# Reshaping a minibinder against a HicB-like antitoxin

The target is a bacterial protein containing a HicB-like antitoxin domain: MRYAIVIEPVNEPGFPPGYFYAHIPVLDLTTPGEGIEGAKAAAQDLTRLWVEEKRARGEQVPREADRSARSARS

The starting design is a minibinder of 77 residues: SPEEEFERRVERAARELERAIREGERAGRPVTFRFRTRRGRRERVVPVPPAKISPPPGRRFLSPEEYIPLVRRALRQ

In silico complex, binder last:
């Protein structure tokens, strides 16, 4: 299961440099990480954790819209 | 037993995560939390957003209440 991740620098005054937001638009989730790769890795881990919790609670998990209605991508 | 030791490790990690979240909220900077799942193949890192930083418009951070159950489940994997 894969989701698109959008990376954006954190530009808050007084915030340490070198951090980025990682956005997962399909899930409406955002998490910061150190560096581009750190933010990307954090988003991937967060996504996996979030999806696992949703499934454990019997809740629906949105699919990435850029693929067919069937789960063709992994 | 090995299972009982693992459960104690899970509980300790959950308490450490709660402490890290609260520390990040008070300090106003990200707190990195590292943990290893039960299967042990990778160490995971979950940076906790500081209270002083808002997500960009149209985005949201997970709350501490949402993070804790996620990590507890992952620790059992």
């Amino acid at each position: 299961m894969r989701y698109a991740i959008v990376i954006e620098p954190v530009n808050e005054p007084g915030f340490p440099p070198g951090y980025f937001y990682a956005h997962i638009p399909v899930l409406d989730l955002t998490t910061p990480g150190e560096g581009i790769e750190g933010a990307k890795a954090a988003a991937q881990d967060l996504t996996r954790l979030w999806v696992e919790e949703k499934r454990a609670r019997g809740e629906q998990v949105p699919r990435e819209a850029d693929r067919s209605a069937r789960s063709a991508r992994s | 037993s090995p299972e009982e030791e693992f459960e104690r490790r899970v509980e300790r990690a959950a308490r450490e995560l709660e402490r890290a979240i609260r520390e990040g909220e008070r300090a106003g900077r990200p707190v990195t939390f590292r943990f290893r799942t039960r299967r042990g193949r990778r160490e995971r890192v979950v940076p906790v957003p500081p209270a002083k930083i808002s997500p960009p418009p149209g985005r949201r951070f997970l709350s501490p209440e949402e993070y804790i159950p996620l990590v507890r489940r992952a620790l059992r994997q």

The site spans the target's strands, including Tyr21 and the stretch from Asp28 to Gly33, a loop bearing Glu12 and Phe15, and a helix where Leu46 and Leu49 lie among charged residues. The binder meets it with its second strand, a long loop and its second helix. All the structures and effects on binding described here come from computer prediction, not laboratory measurement.

## 1. Arg60Lys + Leu70Tyr

Arg60Lys in the binder's long loop and Leu70Tyr in its second helix together give a predicted loss. Originally, Arg60 rests against target Asp28 and shares a backbone-to-backbone hydrogen bond with target Thr30, while Leu70 nestles against the target's Leu49, Trp50 and Glu53. The new design cannot be placed reliably, so its contacts are unknown and neither replacement can be singled out.

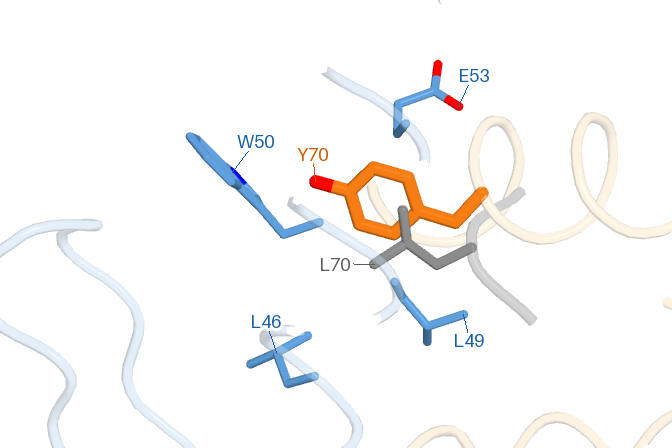
Leu70Tyr, with the old side chain in gray, the new one in orange, and target Leu46, Leu49, Trp50 and Glu53 in blue. Only one of the repeated predictions is pictured each time, with dashes for its possible hydrogen bonds; the text goes by what most predictions agree on, which may be fewer bonds.

## 2. Phe61Ile

With Phe61Ile in the long loop, predicted affinity rises. Isoleucine lies against target Tyr21 and Thr30, just as phenylalanine does. The patch appears to accept either a branched or an aromatic hydrophobic group, though the unchanged partners do not explain the gain. This becomes the best design so far.

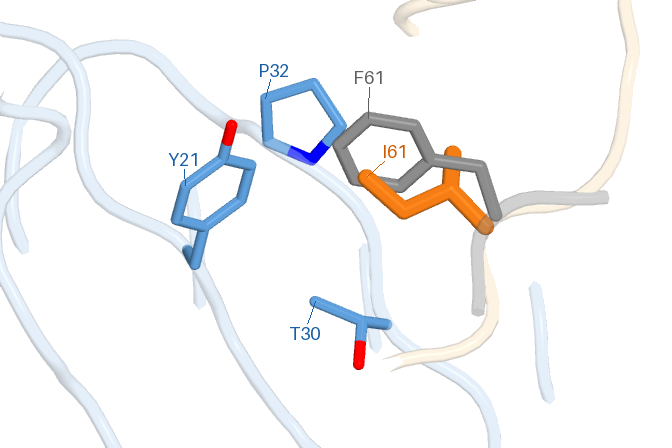
Phe61Ile beside target Tyr21, Thr30 and Pro32.

## 3. Gly58Gln + Arg60Lys

Adding the loop replacements Gly58Gln + Arg60Lys to design 2 brings a large predicted loss. Gly58 only grazes target Asp28, which Arg60 also contacts, and the new design has no dependable pose. Glycine permits backbone angles that other residues resist, so the loop's shape may suffer, but the lysine could equally be responsible.

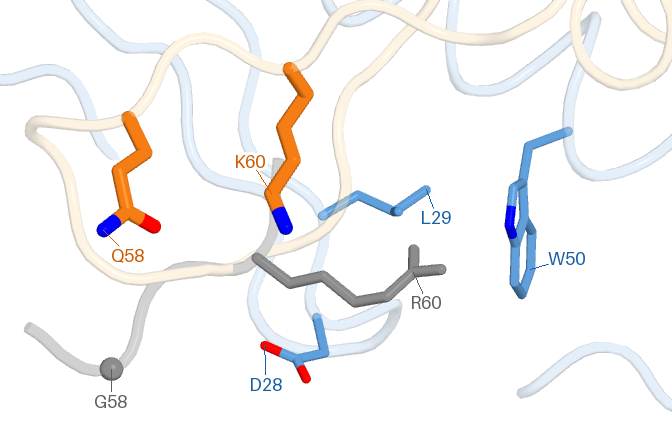
Gly58Gln + Arg60Lys overlaid on the earlier pose, near target Asp28, Leu29 and Trp50.

## 4. Tyr67Trp + Ala74Glu

In the second helix, Tyr67Trp + Ala74Glu is computed to be unfavorable. Tyr67 hydrogen-bonds to target Thr31 and leans on target Leu46, while Ala74 just brushes target Leu49. The new arrangement is uncertain. Losing the hydroxyl, enlarging the ring or putting a charge beside a leucine might each carry a cost.

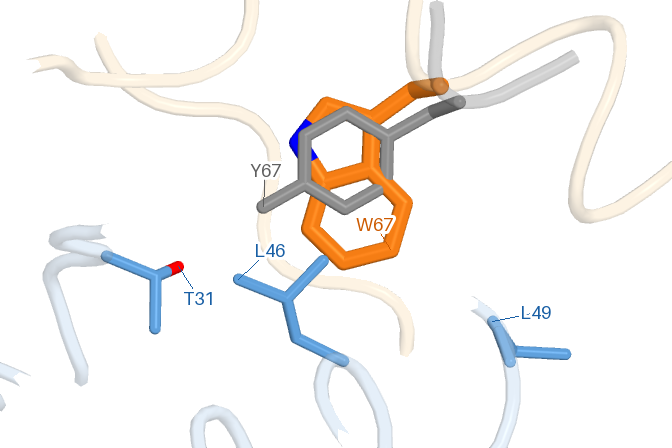
Tyr67Trp with target Thr31, Leu46 and Leu49.

## 5. Ser54Pro

Predicted affinity falls with Ser54Pro in the long loop. Serine makes a backbone hydrogen bond with target Glu12, whereas proline rests against that residue and makes one with target Tyr21. Elsewhere, the salt bridge from binder Arg44 to target Asp45 disappears, and binder Arg29 and Ile53 lose touch with target Pro16 and Tyr21, respectively. Proline's rigid ring may shift how the binder sits.

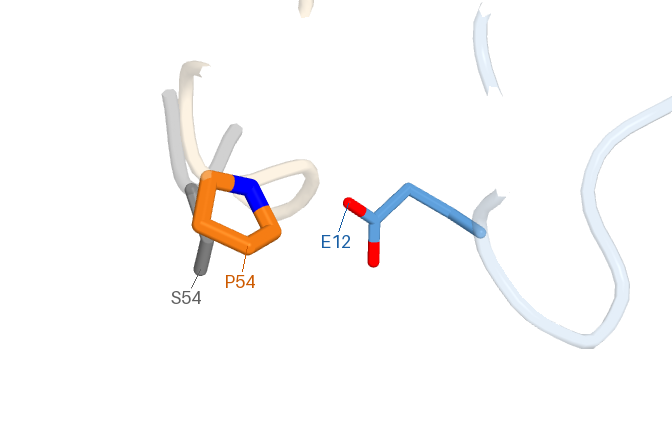
Ser54Pro next to target Glu12.

## 6. Pro56Lys + Leu70His

Pairing Pro56Lys in the loop with Leu70His in the helix is computed to be strongly unfavorable. Pro56 sits against target Glu8 and Tyr21, and Leu70 against the target's helix. No trustworthy pose emerges, plausibly because nonpolar side chains give way to more polar ones in separate parts of the interface.

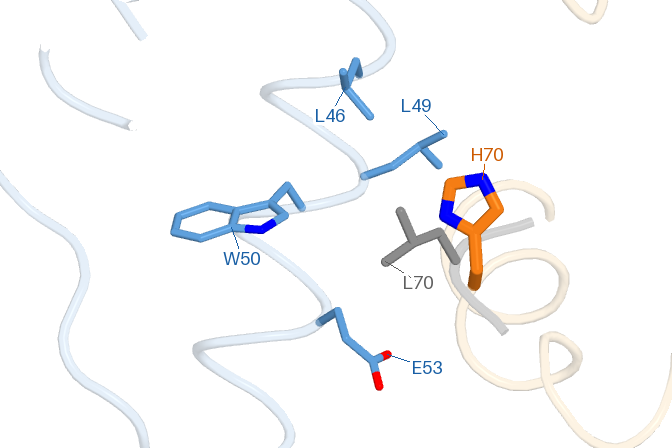
Leu70His superimposed on the earlier pose, with target Leu46, Leu49, Trp50 and Glu53.

## 7. Gly58Met + Arg60Tyr

A large predicted loss follows Gly58Met + Arg60Tyr. Beside target Asp28, the loop gives up both a flexible glycine and a positive charge. Either could matter, and the modelled complex is too uncertain to show where the new side chains go.

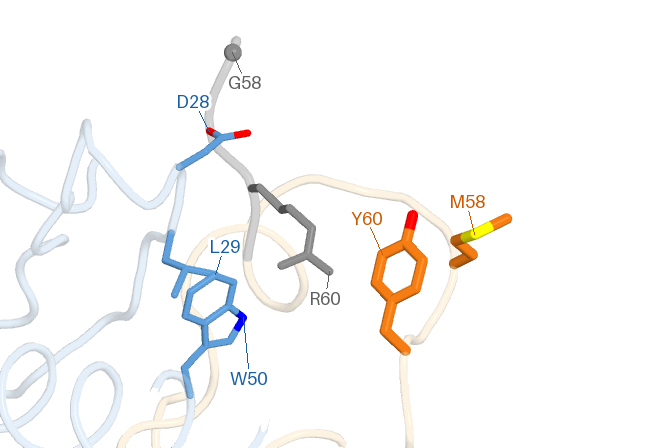
Gly58Met + Arg60Tyr laid over the earlier pose, near target Asp28, Leu29 and Trp50.

## 8. Arg60Asp

With Arg60Asp alone, predicted affinity falls sharply. The backbone hydrogen bond to target Thr30 does not in principle require arginine, so the side chain seems to matter in its own right. Repulsion between the new aspartate and target Asp28 is a reasonable guess, although there is no reliable pose to confirm it.

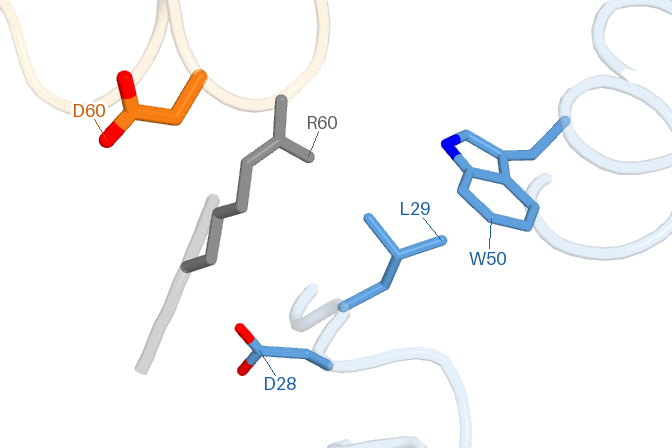
Arg60Asp overlaid on the earlier pose, beside target Asp28, Leu29 and Trp50.

## 9. Arg29Gln + Ile61Met

Arg29Gln + Ile61Met, both at loop positions, produces a steep predicted loss. Binder Arg29 contacts target Pro16, and Ile61 covers target Tyr21 and Thr30. Flexible methionine may fill that patch less firmly, or the shorter glutamine may miss its partner. With the binder's placement unresolved, both remain guesses.

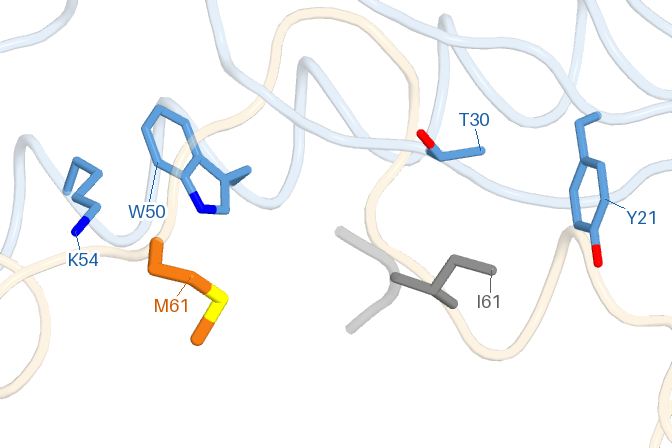
Ile61Met set on the earlier pose, with target Tyr21, Thr30, Trp50 and Lys54.

## 10. Arg60Thr

Arg60Thr is computed to be highly unfavorable. The contacts with target Asp28 and Thr30 can no longer be assigned with confidence. Because threonine is neutral, repulsion cannot be the whole story at this position. Losing arginine's reach or positive charge fits the results better.

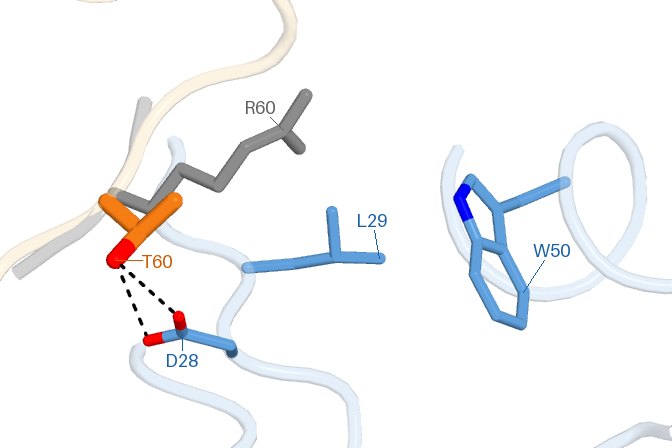
Arg60Thr near target Asp28, Leu29 and Trp50.

## 11. Gly58Ile + Arg73Phe

Predicted affinity drops steeply with Gly58Ile in the loop plus Arg73Phe in the helix. Arg73 lies along the target's Glu52, Glu53 and Ala56, forming a salt bridge with Glu53. Phenylalanine cannot supply that charge pairing, but the glycine is lost too, and no credible pose helps separate the effects.

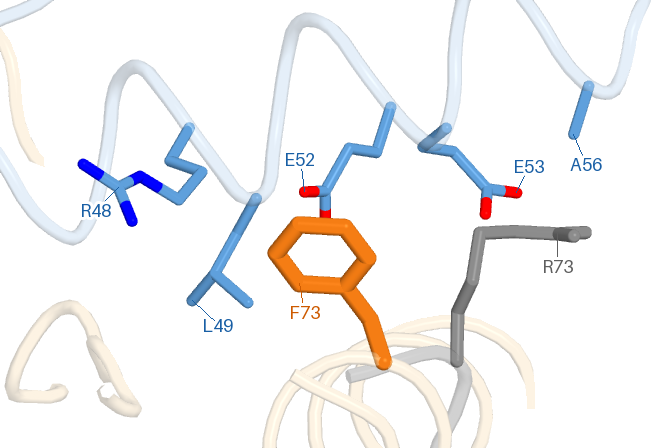
Arg73Phe superimposed on the earlier pose, facing target Glu52, Glu53 and Ala56.

## 12. Ser54Val + Arg59Trp

The loop pair Ser54Val + Arg59Trp gives a large predicted loss. Arg59 forms a salt bridge with target Glu8, hydrogen-bonds to target His23 and touches target Thr30, while Ser54 has its backbone bond with target Glu12. Bulky, neutral tryptophan may suit arginine's polar surroundings poorly, though valine could contribute and the new contacts are unclear.

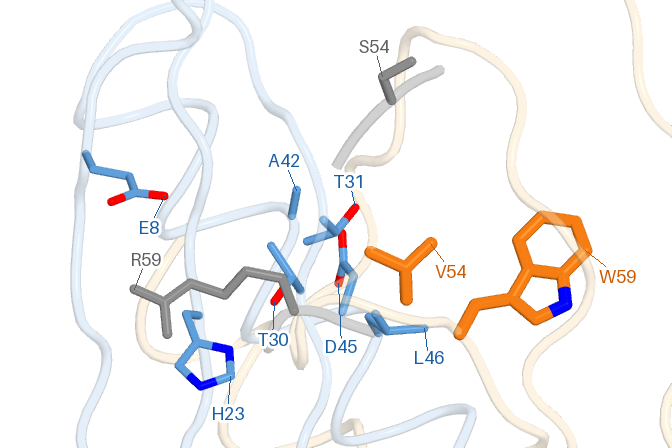
Ser54Val + Arg59Trp laid over the earlier pose, with target residues including Glu8, His23 and Thr30.

## 13. Arg60Glu

Arg60Glu lowers predicted affinity greatly. Glutamate is longer than aspartate, yet it too leaves the binder without a convincing placement. Extra length apparently cannot stand in for arginine's positively charged group near target Asp28.

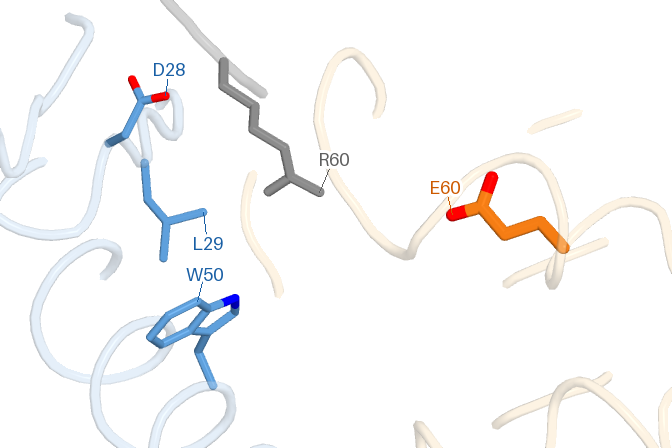
Arg60Glu overlaid on the earlier pose, near target Asp28, Leu29 and Trp50.

## 14. Tyr67Phe

Tyr67Phe, which removes only a hydroxyl from the second helix, yields a predicted loss. The ring could still meet target Leu46, but it cannot keep tyrosine's hydrogen bond to target Thr31. This suggests that the hydroxyl is useful in design 2, although the new pose is doubtful.

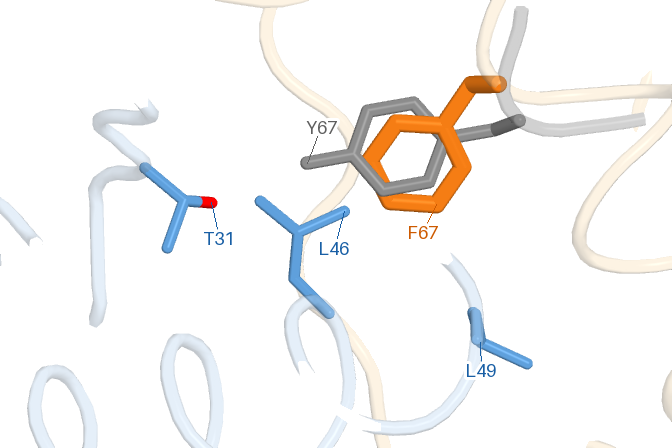
Tyr67Phe beside target Thr31, Leu46 and Leu49.

## 15. Pro47Thr

Pro47Thr, in the binder's second strand, brings a large predicted gain. Where proline touches target Ala42, threonine settles against target Pro32 and Gly33. It also supplies the backbone NH that proline lacks and suits an extended chain, which may let the strand fit the target more closely.

The changes spread. Binder Phe35 now reaches target Leu49, and binder Arg44 lies against target Arg48 while moving its salt bridge from target Asp45 to Glu52. Binder Ile53 leaves target Tyr21, and binder Gln77 loses a hydrogen bond to target Glu52. Carrying Thr47 and Ile61, this is now the best design so far.

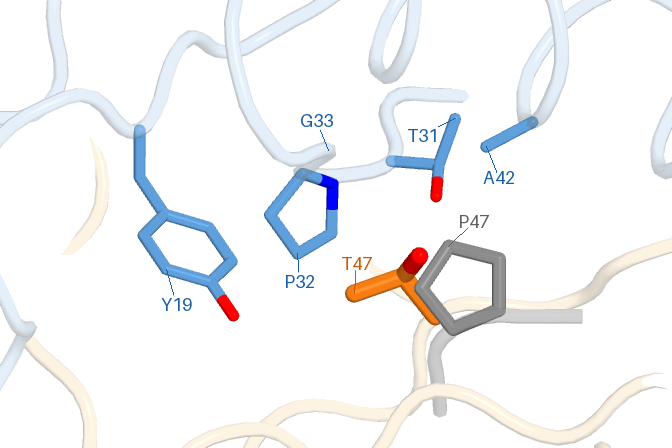
Pro47Thr among target Tyr19, Thr31, Pro32, Gly33 and Ala42.

## 16. Ser54Pro + Ile61Phe

Added to design 15, Ser54Pro + Ile61Phe is computed to be favorable, and both are kept. Pro54 only skims target Glu12, giving up serine's backbone hydrogen bond, and the restored Phe61 meets target Tyr21 and Thr30 as isoleucine does. Binder Ile53 gains contact with target Glu12 and Gly14. Binder Arg59 gains a hydrogen bond to target His23 but loses its salt bridge to target Glu8 and its contact with target Thr30.

Taken singly, Pro54 and Phe61 each fare worse than the alternative in the earlier comparisons. Thr47 may alter what the loop prefers, or the two replacements may work together.

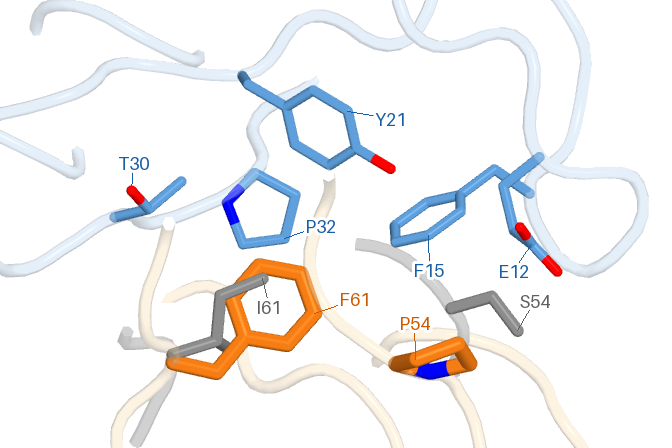
Ser54Pro + Ile61Phe with target Glu12, Phe15, Tyr21, Thr30 and Pro32.

## What this target wants

The best design overall is design 16: SPEEEFERRVERAARELERAIREGERAGRPVTFRFRTRRGRRERVVTVPPAKIPPPPGRRFLSPEEYIPLVRRALRQ

It differs from the start by Pro47Thr + Ser54Pro, with a large predicted gain and a confidently modelled interface.

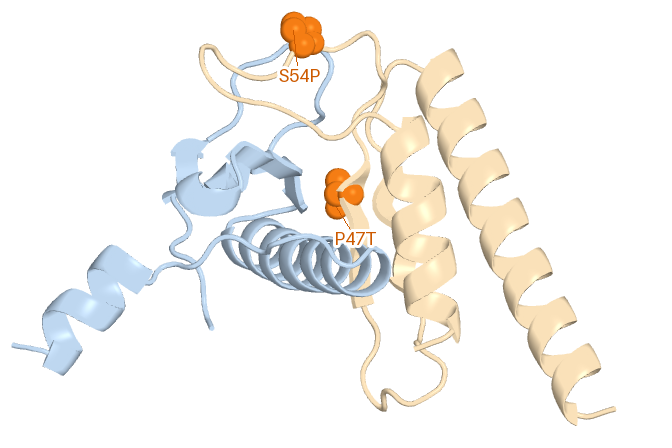
The whole final complex, with the target pale blue, the binder pale orange, and the Pro47Thr + Ser54Pro side chains as orange spheres.

The predictions favor threonine over proline at binder position 47, where it finally lies on target Pro32 and Gly33 and makes a backbone hydrogen bond with target Thr31. They also favor keeping nonpolar cover across the site: Ile53 on target Phe15, Pro56 and Phe61 on target Tyr21, Leu62 on target Leu29, and Leu70 on target Leu49. Binder Arg42, Arg44 and Arg73 pair with the target helix's Asp45, Glu52 and Glu53. Most of these roles rest on modelled contacts rather than isolated replacements.

The clearest things to avoid are acidic residues or threonine in place of binder Arg60, whose backbone pairs with target Thr30. Tyrosine is preferred to phenylalanine at binder position 67, though its hydrogen bond is absent from the final model. Keeping binder Gly58 is prudent, with evidence only from paired replacements. At binder positions 54 and 61, the predicted preference depends on the rest of the design, so those choices deserve another look whenever the interface shifts.